# A nanobody against the sheet face of pantoate--beta-alanine ligase

A surface that mixes hydrophobic and charged side chains poses a chemical problem: a binder must cover the oily parts without cutting charges off from water and leaving them unpaired. This site on pantoate--beta-alanine ligase (AMP-forming), from unclassified Acidobacteriota, spreads such a mixture across strands and loops. All structures and outcomes here are computed rather than measured, so read each binding effect as a prediction.

Target sequence, possibly a single domain: MVCPPVREADGLALSSRNVYLNAEERKAAIVLYRALEATRSELAAGVRDALQLQAVLQRTLGAERRARVDYAEVVDAESFEPVMRVSKPCYVLLAVFIGKTRLIDNLYIEPQSPGSEDLVFHF

Starting nanobody: EVQLVESGGGLVQAGESLRLSCAASGSFFGIPKVGWYRQPPGKQREGVAAIYDDEQFLYAESVKGRFAISKANAKNTVYLQMNSLRPEDTAVYYCKVKFNGVSYWGQGTQVTVSS

Folding the sequences together gives this model.
């Protein structure tokens, strides 16, 4: 899947796996998108520490009782390794079970220009 | 213990395609992180594409839509399909596998794209 994902109107990443979600699971699956949006909000407020961003991801995903997190990580877009701080282009990567269905999602984040404090988010 | 051998590099014209292969010795159990990296002339090595797990694919913005990473577990081989090549894609391409917390690198294969 090439980043950013194609999305349904409510933000759910388009995937052939979505057909396996029952009606309640389909509602619950939006929590992946909500976790990405919560991360954007933290970054917009100036948070750059990866542990704080991971805490936001885990807290948002954990609020959905049907969700079980496989991973929620912030990785450098050049090395693809976990970061300690967001300062260069990076990805937020999610894999989450909604019921028995494993869903993935991601968010690409980059500075508006090299060294800029302003970020661009590619949902 | 794990050795990686890249192949498929060479000299091509802009707009052409190449397919790189990376054969790994030994068996991979589980889902290792696998990726392709490149070092352009006079520059630092940079990520090109990675399979983070079997379902999460990452691409450098400069190659998105043109390159595709894949793997064949039965053959212990990772591939990079490179389409619509440009002179700026000229680099030594390296395969990387991360397995049990340890990173393994190949020795690289040269790709040269002339205009």
């Amino acid at each position: 899947m090439v980043c950013p994902p194609v999305r349904e109107a409510d933000g759910l990443a388009l995937s052939s796996r979505n057909v396996y979600l029952n009606a309640e699971e389909r509602k619950a699956a939006i929590v992946l998108y909500r976790a990405l949006e919560a991360t954007r909000s933290e970054l917009a407020a100036g948070v750059r520490d990866a542990l704080q961003l991971q805490a936001v991801l885990q807290r948002t995903l954990g609020a959905e009782r049907r969700a079980r997190v496989d991973y929620a990580e912030v990785v450098d877009a050049e090395s693809f390794e976990p970061v300690m701080r967001v300062s260069k282009p990076c990805y937020v990567l999610l894999a989450v079970f909604i019921g028995k269905t494993r869903l993935i999602d991601n968010l690409y984040i980059e500075p508006q220009s090299p060294g800029s404090e302003d970020l661009v988010f590619h949902f | 213990e794990v050795q990686l051998v890249e192949s498929g590099g060479g000299l091509v014209q802009a707009g052409e395609s190449l397919r790189l292969s990376c054969a790994a010795s030994g068996s991979f159990f589980g889902i290792p992180k696998v990726g392709w990296y490149r070092q352009p002339p006079g520059k630092q090595r940079e990520g090109v594409a990675a399979i983070y797990d079997d379902e999460q694919f990452l691409y450098a913005e400069s190659v998105k839509g043109r390159f595709a990473i894949s793997k064949a577990n039965a053959k212990n081989t990772v591939y990079l399909q490179m389409n619509s090549l440009r002179p700026e894609d000229t680099a030594v391409y390296y395969c990387k596998v991360k397995f049990n917390g340890v990173s393994y690198w190949g020795q690289g294969t040269q790709v040269t794209v002339s205009s």

Numbering is sequential along each chain and follows no antibody scheme. The binder initially engages mostly through CDR2, its second complementarity-determining region. Each round makes substitutions in the current lead, the best design so far.

## CDR2 against the target's strands

Round 1 tries E55D+Q56L+L58I, and predicted association is disfavored relative to the starting design. Originally, binder E55 pairs with target R17 and R102, Q56 hydrogen-bonds to target Y71 and the L94 backbone, and L58 rests against target F80, Y91 and L93. The variant cannot be placed reliably, leaving the cause open, and the start remains the lead.

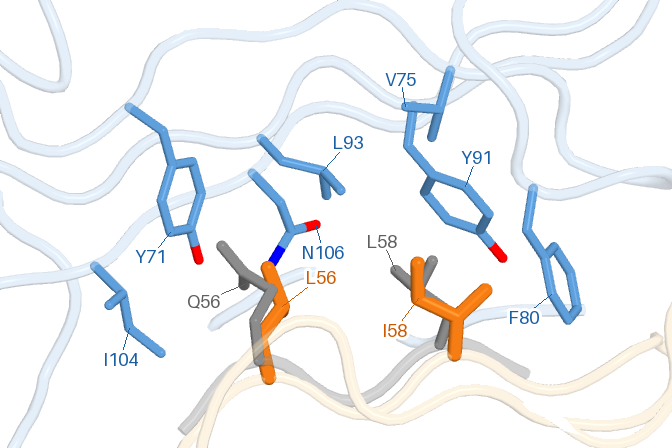
Q56L and L58I near target Y71, F80 and L93, with old side chains gray, new ones orange and target residues blue. In every panel, a dashed line is a polar contact in that particular model; the text goes by what most predictions agree on, which may be fewer bonds.

Round 2 tries E55D+Q56F, which ranks above the current lead for predicted binding. The shorter D55 keeps the salt bridge to target R102, loses R17 and hydrogen-bonds to Y71. Binder F56 trades glutamine's hydrogen bonds for contact with target V2, Y71, L93, I104, D105 and N106, suggesting that a broad ring suits this patch. Binder F57 gains a backbone hydrogen bond with target V2, while binder D53 loses its bond to Y71. Both substitutions carry forward.

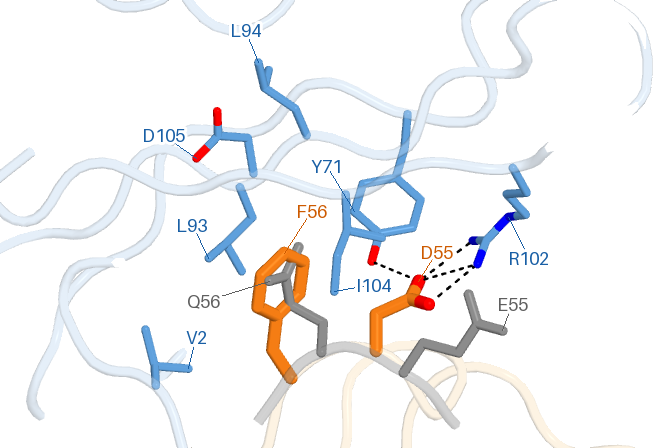
E55D+Q56F among target V2, Y71, L93, R102 and I104.

In round 3, Y52F+L58I is predicted to bind far more weakly. In the lead, Y52 lies over target E73, V75 and L93, and L58 meets target V2, F80 and Y91. Removing a hydroxyl and moving a branch look mild, but no dependable structure emerges to explain the result. The pair is dropped.

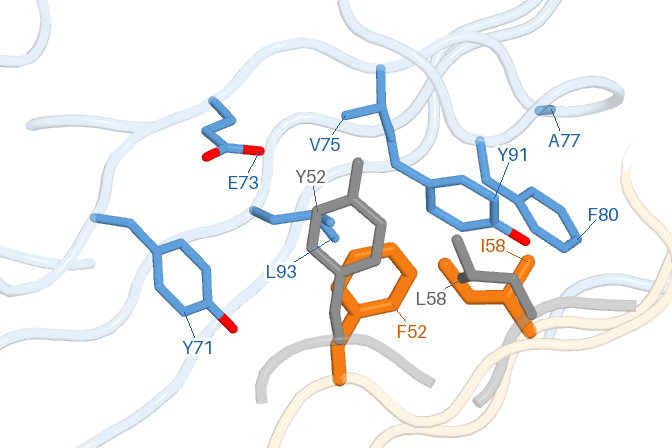
Y52F+L58I beside target E73, V75, F80 and Y91.

## Around target Y71 and F80

For round 4's D53Y, modeled association is favored over the current lead. Both side chains contact target Y71, and binder K33 gains a salt bridge to target E73. Tyrosine may offer Y71 a better surface while removing a negative charge near E73. Y53 joins the lead.

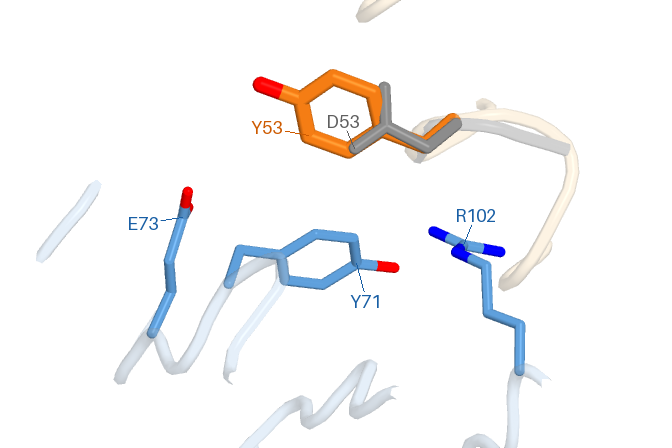
D53Y with target Y71, E73 and R102.

In round 5, A50R ranks far below the current lead for predicted binding. Alanine sits against target F80; arginine keeps that contact, bonds to F80's backbone and pairs with target E81, while binder Y59 loses target M1. These contacts do not explain so large a loss, though fitting in a long, charged side chain may be costly. A50 stays.

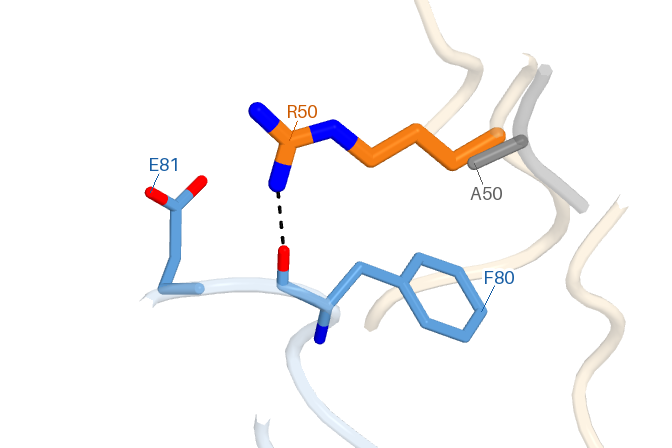
A50R next to target F80 and E81.

## From target V2 to I104

Round 6 brings F56M+F57N, which is expected to bind far more weakly. Of the broad patch beneath F56, methionine reaches only target L93. Binder N57 merely grazes target V2, without the backbone hydrogen bond. Either loss could matter, and neither substitution is kept.

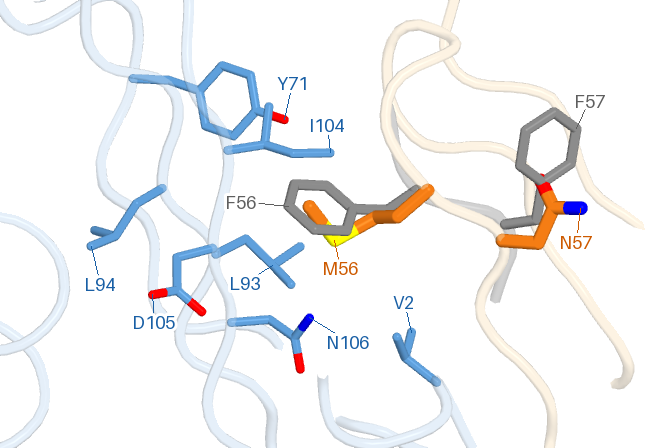
F56M+F57N near target V2, L93 and I104.

With D55F in round 7, predicted association is strongly disfavored relative to the current lead. Phenylalanine lies against target A95, R102 and I104 but cannot reproduce aspartate's salt bridge to R102 or hydrogen bond to Y71. Binder K33 and Y52 also lose their polar links to target E73. Nonpolar contact seems a poor exchange here, and D55 stays.

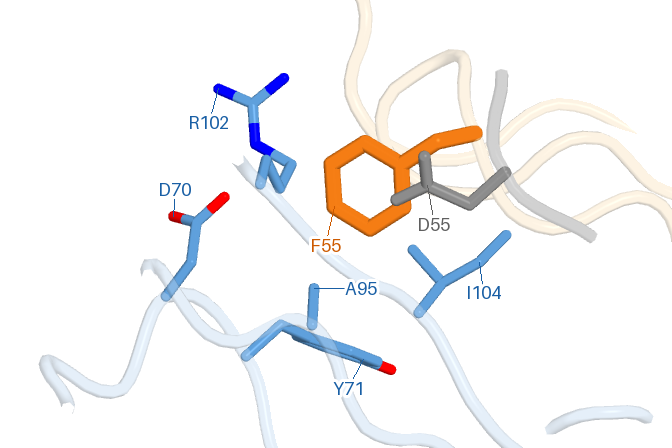
D55F among target Y71, A95, R102 and I104.

In round 8, F57I+L58I ranks lower than the current lead for computed binding. Binder position 57 keeps its backbone bond to target V2, whereas I58 loses V2 and retains target F80 and Y91. Binder Y37 gains contact with F80. The lost V2 contact may contribute, and the lead is unchanged.

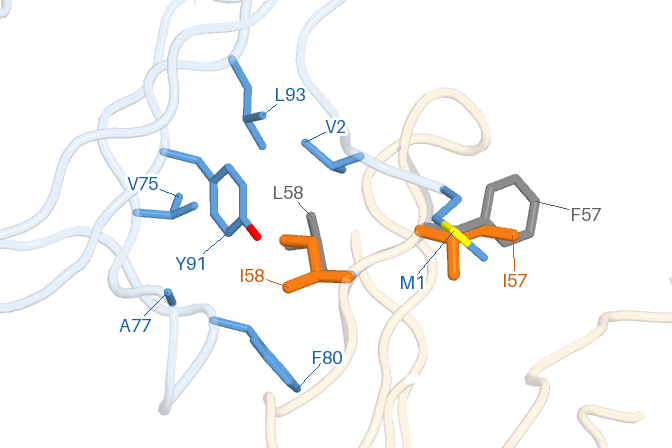
F57I+L58I beside target V2, F80 and Y91.

Round 9's Y53V+F56L is predicted to bind far more weakly. Smaller aliphatic groups replace the ring against target Y71 and the ring spanning target L93 and I104. Reduced coverage is a plausible cause, although the variant's placement is uncertain. Both rings stay.

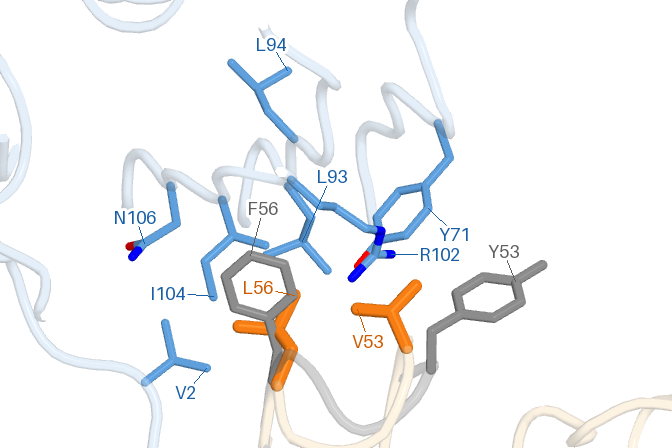
Y53V+F56L overlaid on the earlier design's pose, near target Y71, L93 and I104.

For F56V+K98H in round 10, modeled association is heavily disfavored. V56 only brushes target Y71 and L93, and H98, in CDR3, gives up lysine's salt bridge to target E81. The backbone bond between binder F57 and target V2 also disappears. Packing and charge pairing suffer together, so their effects cannot be separated. The lead stands.

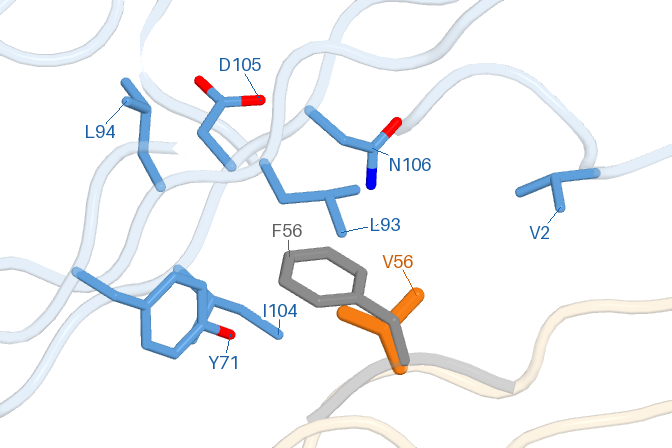
F56V facing target V2, Y71, L93 and I104.

## Target E73 and the V2 backbone

In round 11, Y52F+F57I ranks higher than the current lead for predicted binding. Without its hydroxyl, binder position 52 leaves target E73 and lies against the nonpolar V75, F80 and L93. Binder Y53 takes over the hydrogen bond to E73, which may make that hydroxyl dispensable; in round 3, position 53 is still aspartate. I57 preserves the backbone bond to target V2. Both substitutions carry forward.

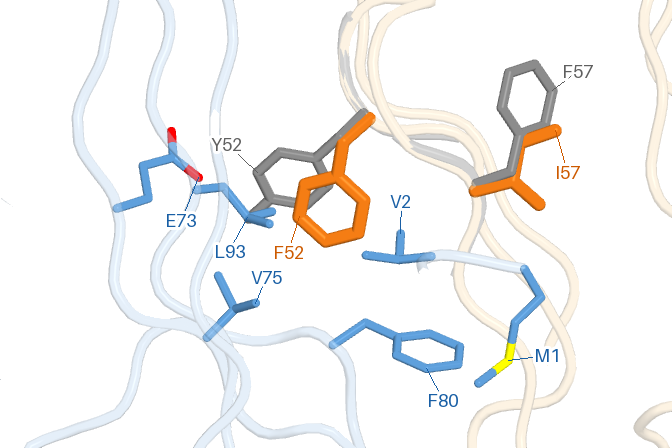
Y52F+F57I with target V2, E73, V75 and F80.

Round 12's I57A+L58I+Y59V is predicted to bind more strongly. A57 keeps the bond to target V2, which uses only backbone atoms. I58 retains leucine's partners, target V2, F80 and Y91, and V59 gives up a glancing contact with F80. The contacts do not explain the gain, but all three substitutions enter the lead. Notice that L58I also appears in the losing variants of rounds 1, 3 and 8: a combination's outcome is no verdict on each member.

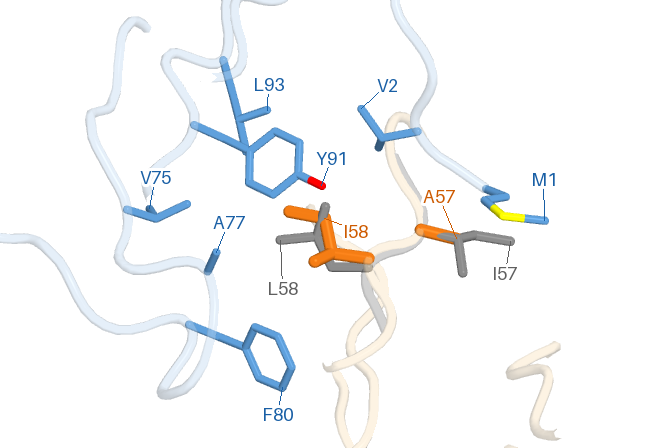
I57A and L58I near target V2, F80 and Y91.

## The sheet face and its charged residues

For K33N+F56T in round 13, predicted association is strongly disfavored relative to the current lead. Asparagine removes the charge that pairs with target E73, and threonine is much smaller and more polar than the ring covering target L93 and I104. Either could hurt, but the modeled complex is too uncertain to tell. Neither is kept.

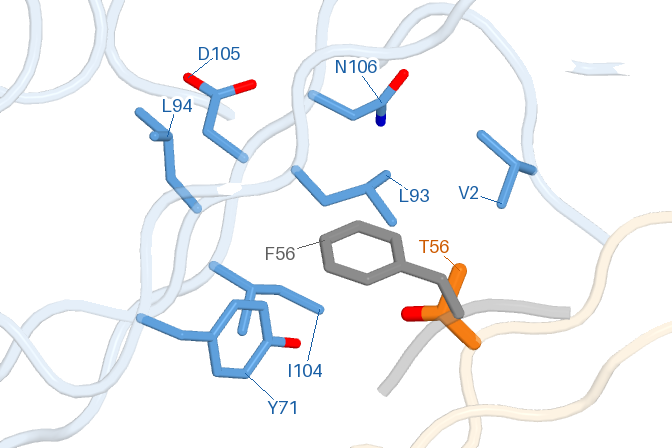
F56T overlaid on the earlier design's pose, beside target Y71, L93 and I104.

In round 14, Y53V+F56I ranks far lower for computed binding. The lead's Y53 now engages both target Y71 and E73, and valine has neither its ring nor its hydroxyl. Isoleucine keeps position 56 oily but lacks a flat face. With no reliable placement, a need for ring shape remains an inference. The lead holds.

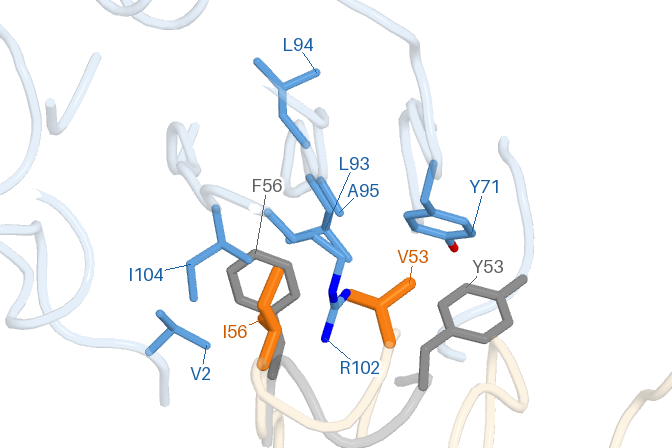
Y53V+F56I among target Y71, L93, R102 and I104.

Round 15's Y53Q is expected to bind far more weakly. Glutamine still touches target Y71 but loses both packing and hydrogen bonding with E73, and a new salt bridge from binder K33 to target E81 does not compensate. This lone substitution suggests that tyrosine's value here lies in reaching Y71 and E73 together. Y53 stays.

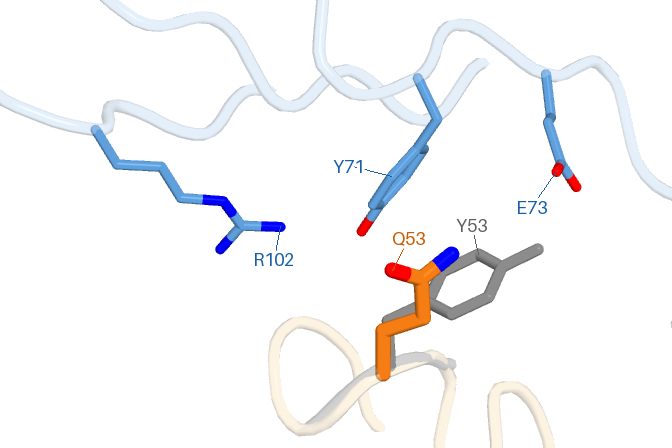
Y53Q with target Y71, E73 and R102.

With K33H+D55V+F56N in round 16, modeled association is heavily disfavored. The variant removes the charged partners of target E73 and R102 and puts a small amide in place of the ring over target L93 and I104. No trustworthy structure apportions the loss, and the set is discarded.

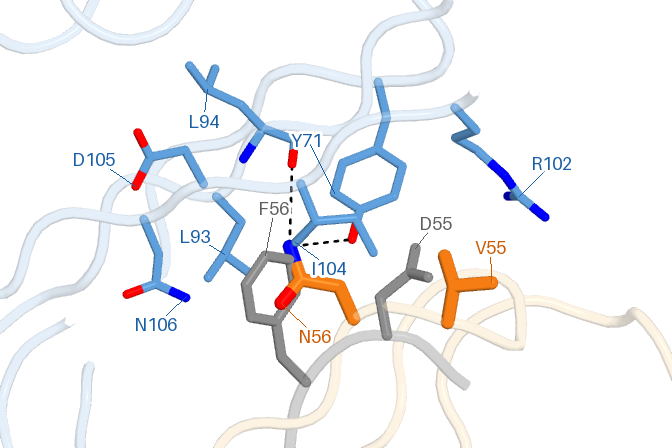
D55V and F56N near target Y71, L93, R102 and I104.

In round 17, F52L+D55Y ranks far below the current lead for predicted binding. Leucine offers less surface than the ring on target V75, F80 and L93, and tyrosine cannot form aspartate's salt bridge to target R102. The second change echoes round 7, although the new contacts are unresolved. The lead is retained.

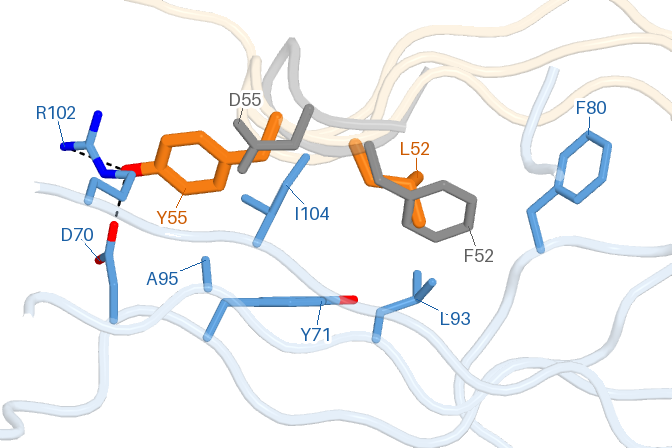
F52L+D55Y beside target Y71, F80, L93 and R102.

Round 18's Y53A+I58V is predicted to bind far more weakly. Alanine strips away the side chain that reaches target Y71 and E73, while valine shortens the one meeting target V2, F80 and Y91. Lost contact is a reasonable guess, but the models settle on no clear arrangement. Neither substitution is adopted.

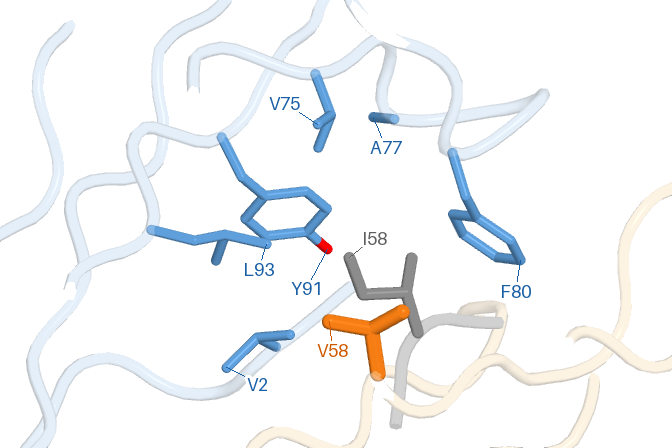
I58V facing target V2, F80 and Y91.

## The whole interface

The best design is the lead from round 12, which carries Y52F+D53Y+E55D+Q56F+F57A+L58I+Y59V. It ranks far above the start for predicted binding, and its interface is modeled with confidence.

Final sequence: EVQLVESGGGLVQAGESLRLSCAASGSFFGIPKVGWYRQPPGKQREGVAAIFYDDFAIVAESVKGRFAISKANAKNTVYLQMNSLRPEDTAVYYCKVKFNGVSYWGQGTQVTVSS

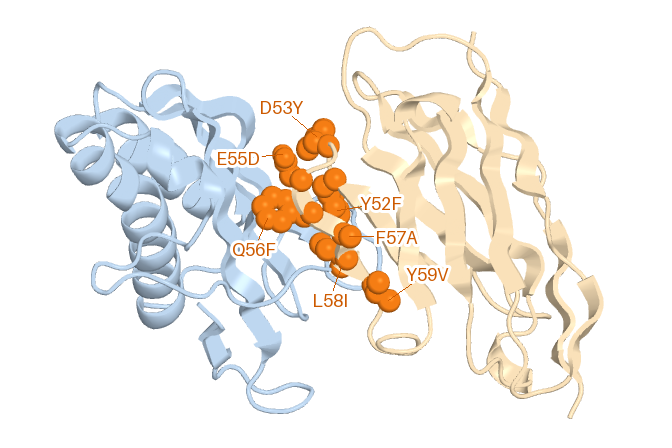
The final complex, with the target pale blue, the binder pale orange and side chains that differ from the start as orange spheres.

The predictions favor a hydrophobic CDR2 surface with polar partners for the target's charges. Binder F56 covers the patch around target L93 and I104. Every variant replacing it fares far worse, though each also carries another substitution. Binder F52 and an aliphatic residue at 58 extend the coverage to target V75, F80 and Y91. Position 57 contributes through its backbone, which bonds to target V2 whether the side chain is phenylalanine, isoleucine or alanine.

For polar contacts, the models favor tyrosine at 53, reaching target Y71 and E73, and aspartate at 55, engaging target R102 and Y71. The best design also keeps binder K33 paired with target E73, and binder K96 and K98 with target E81. The predictions argue against arginine in place of the small A50, aromatics in place of D55, and smaller or nonaromatic side chains at 53 and 56.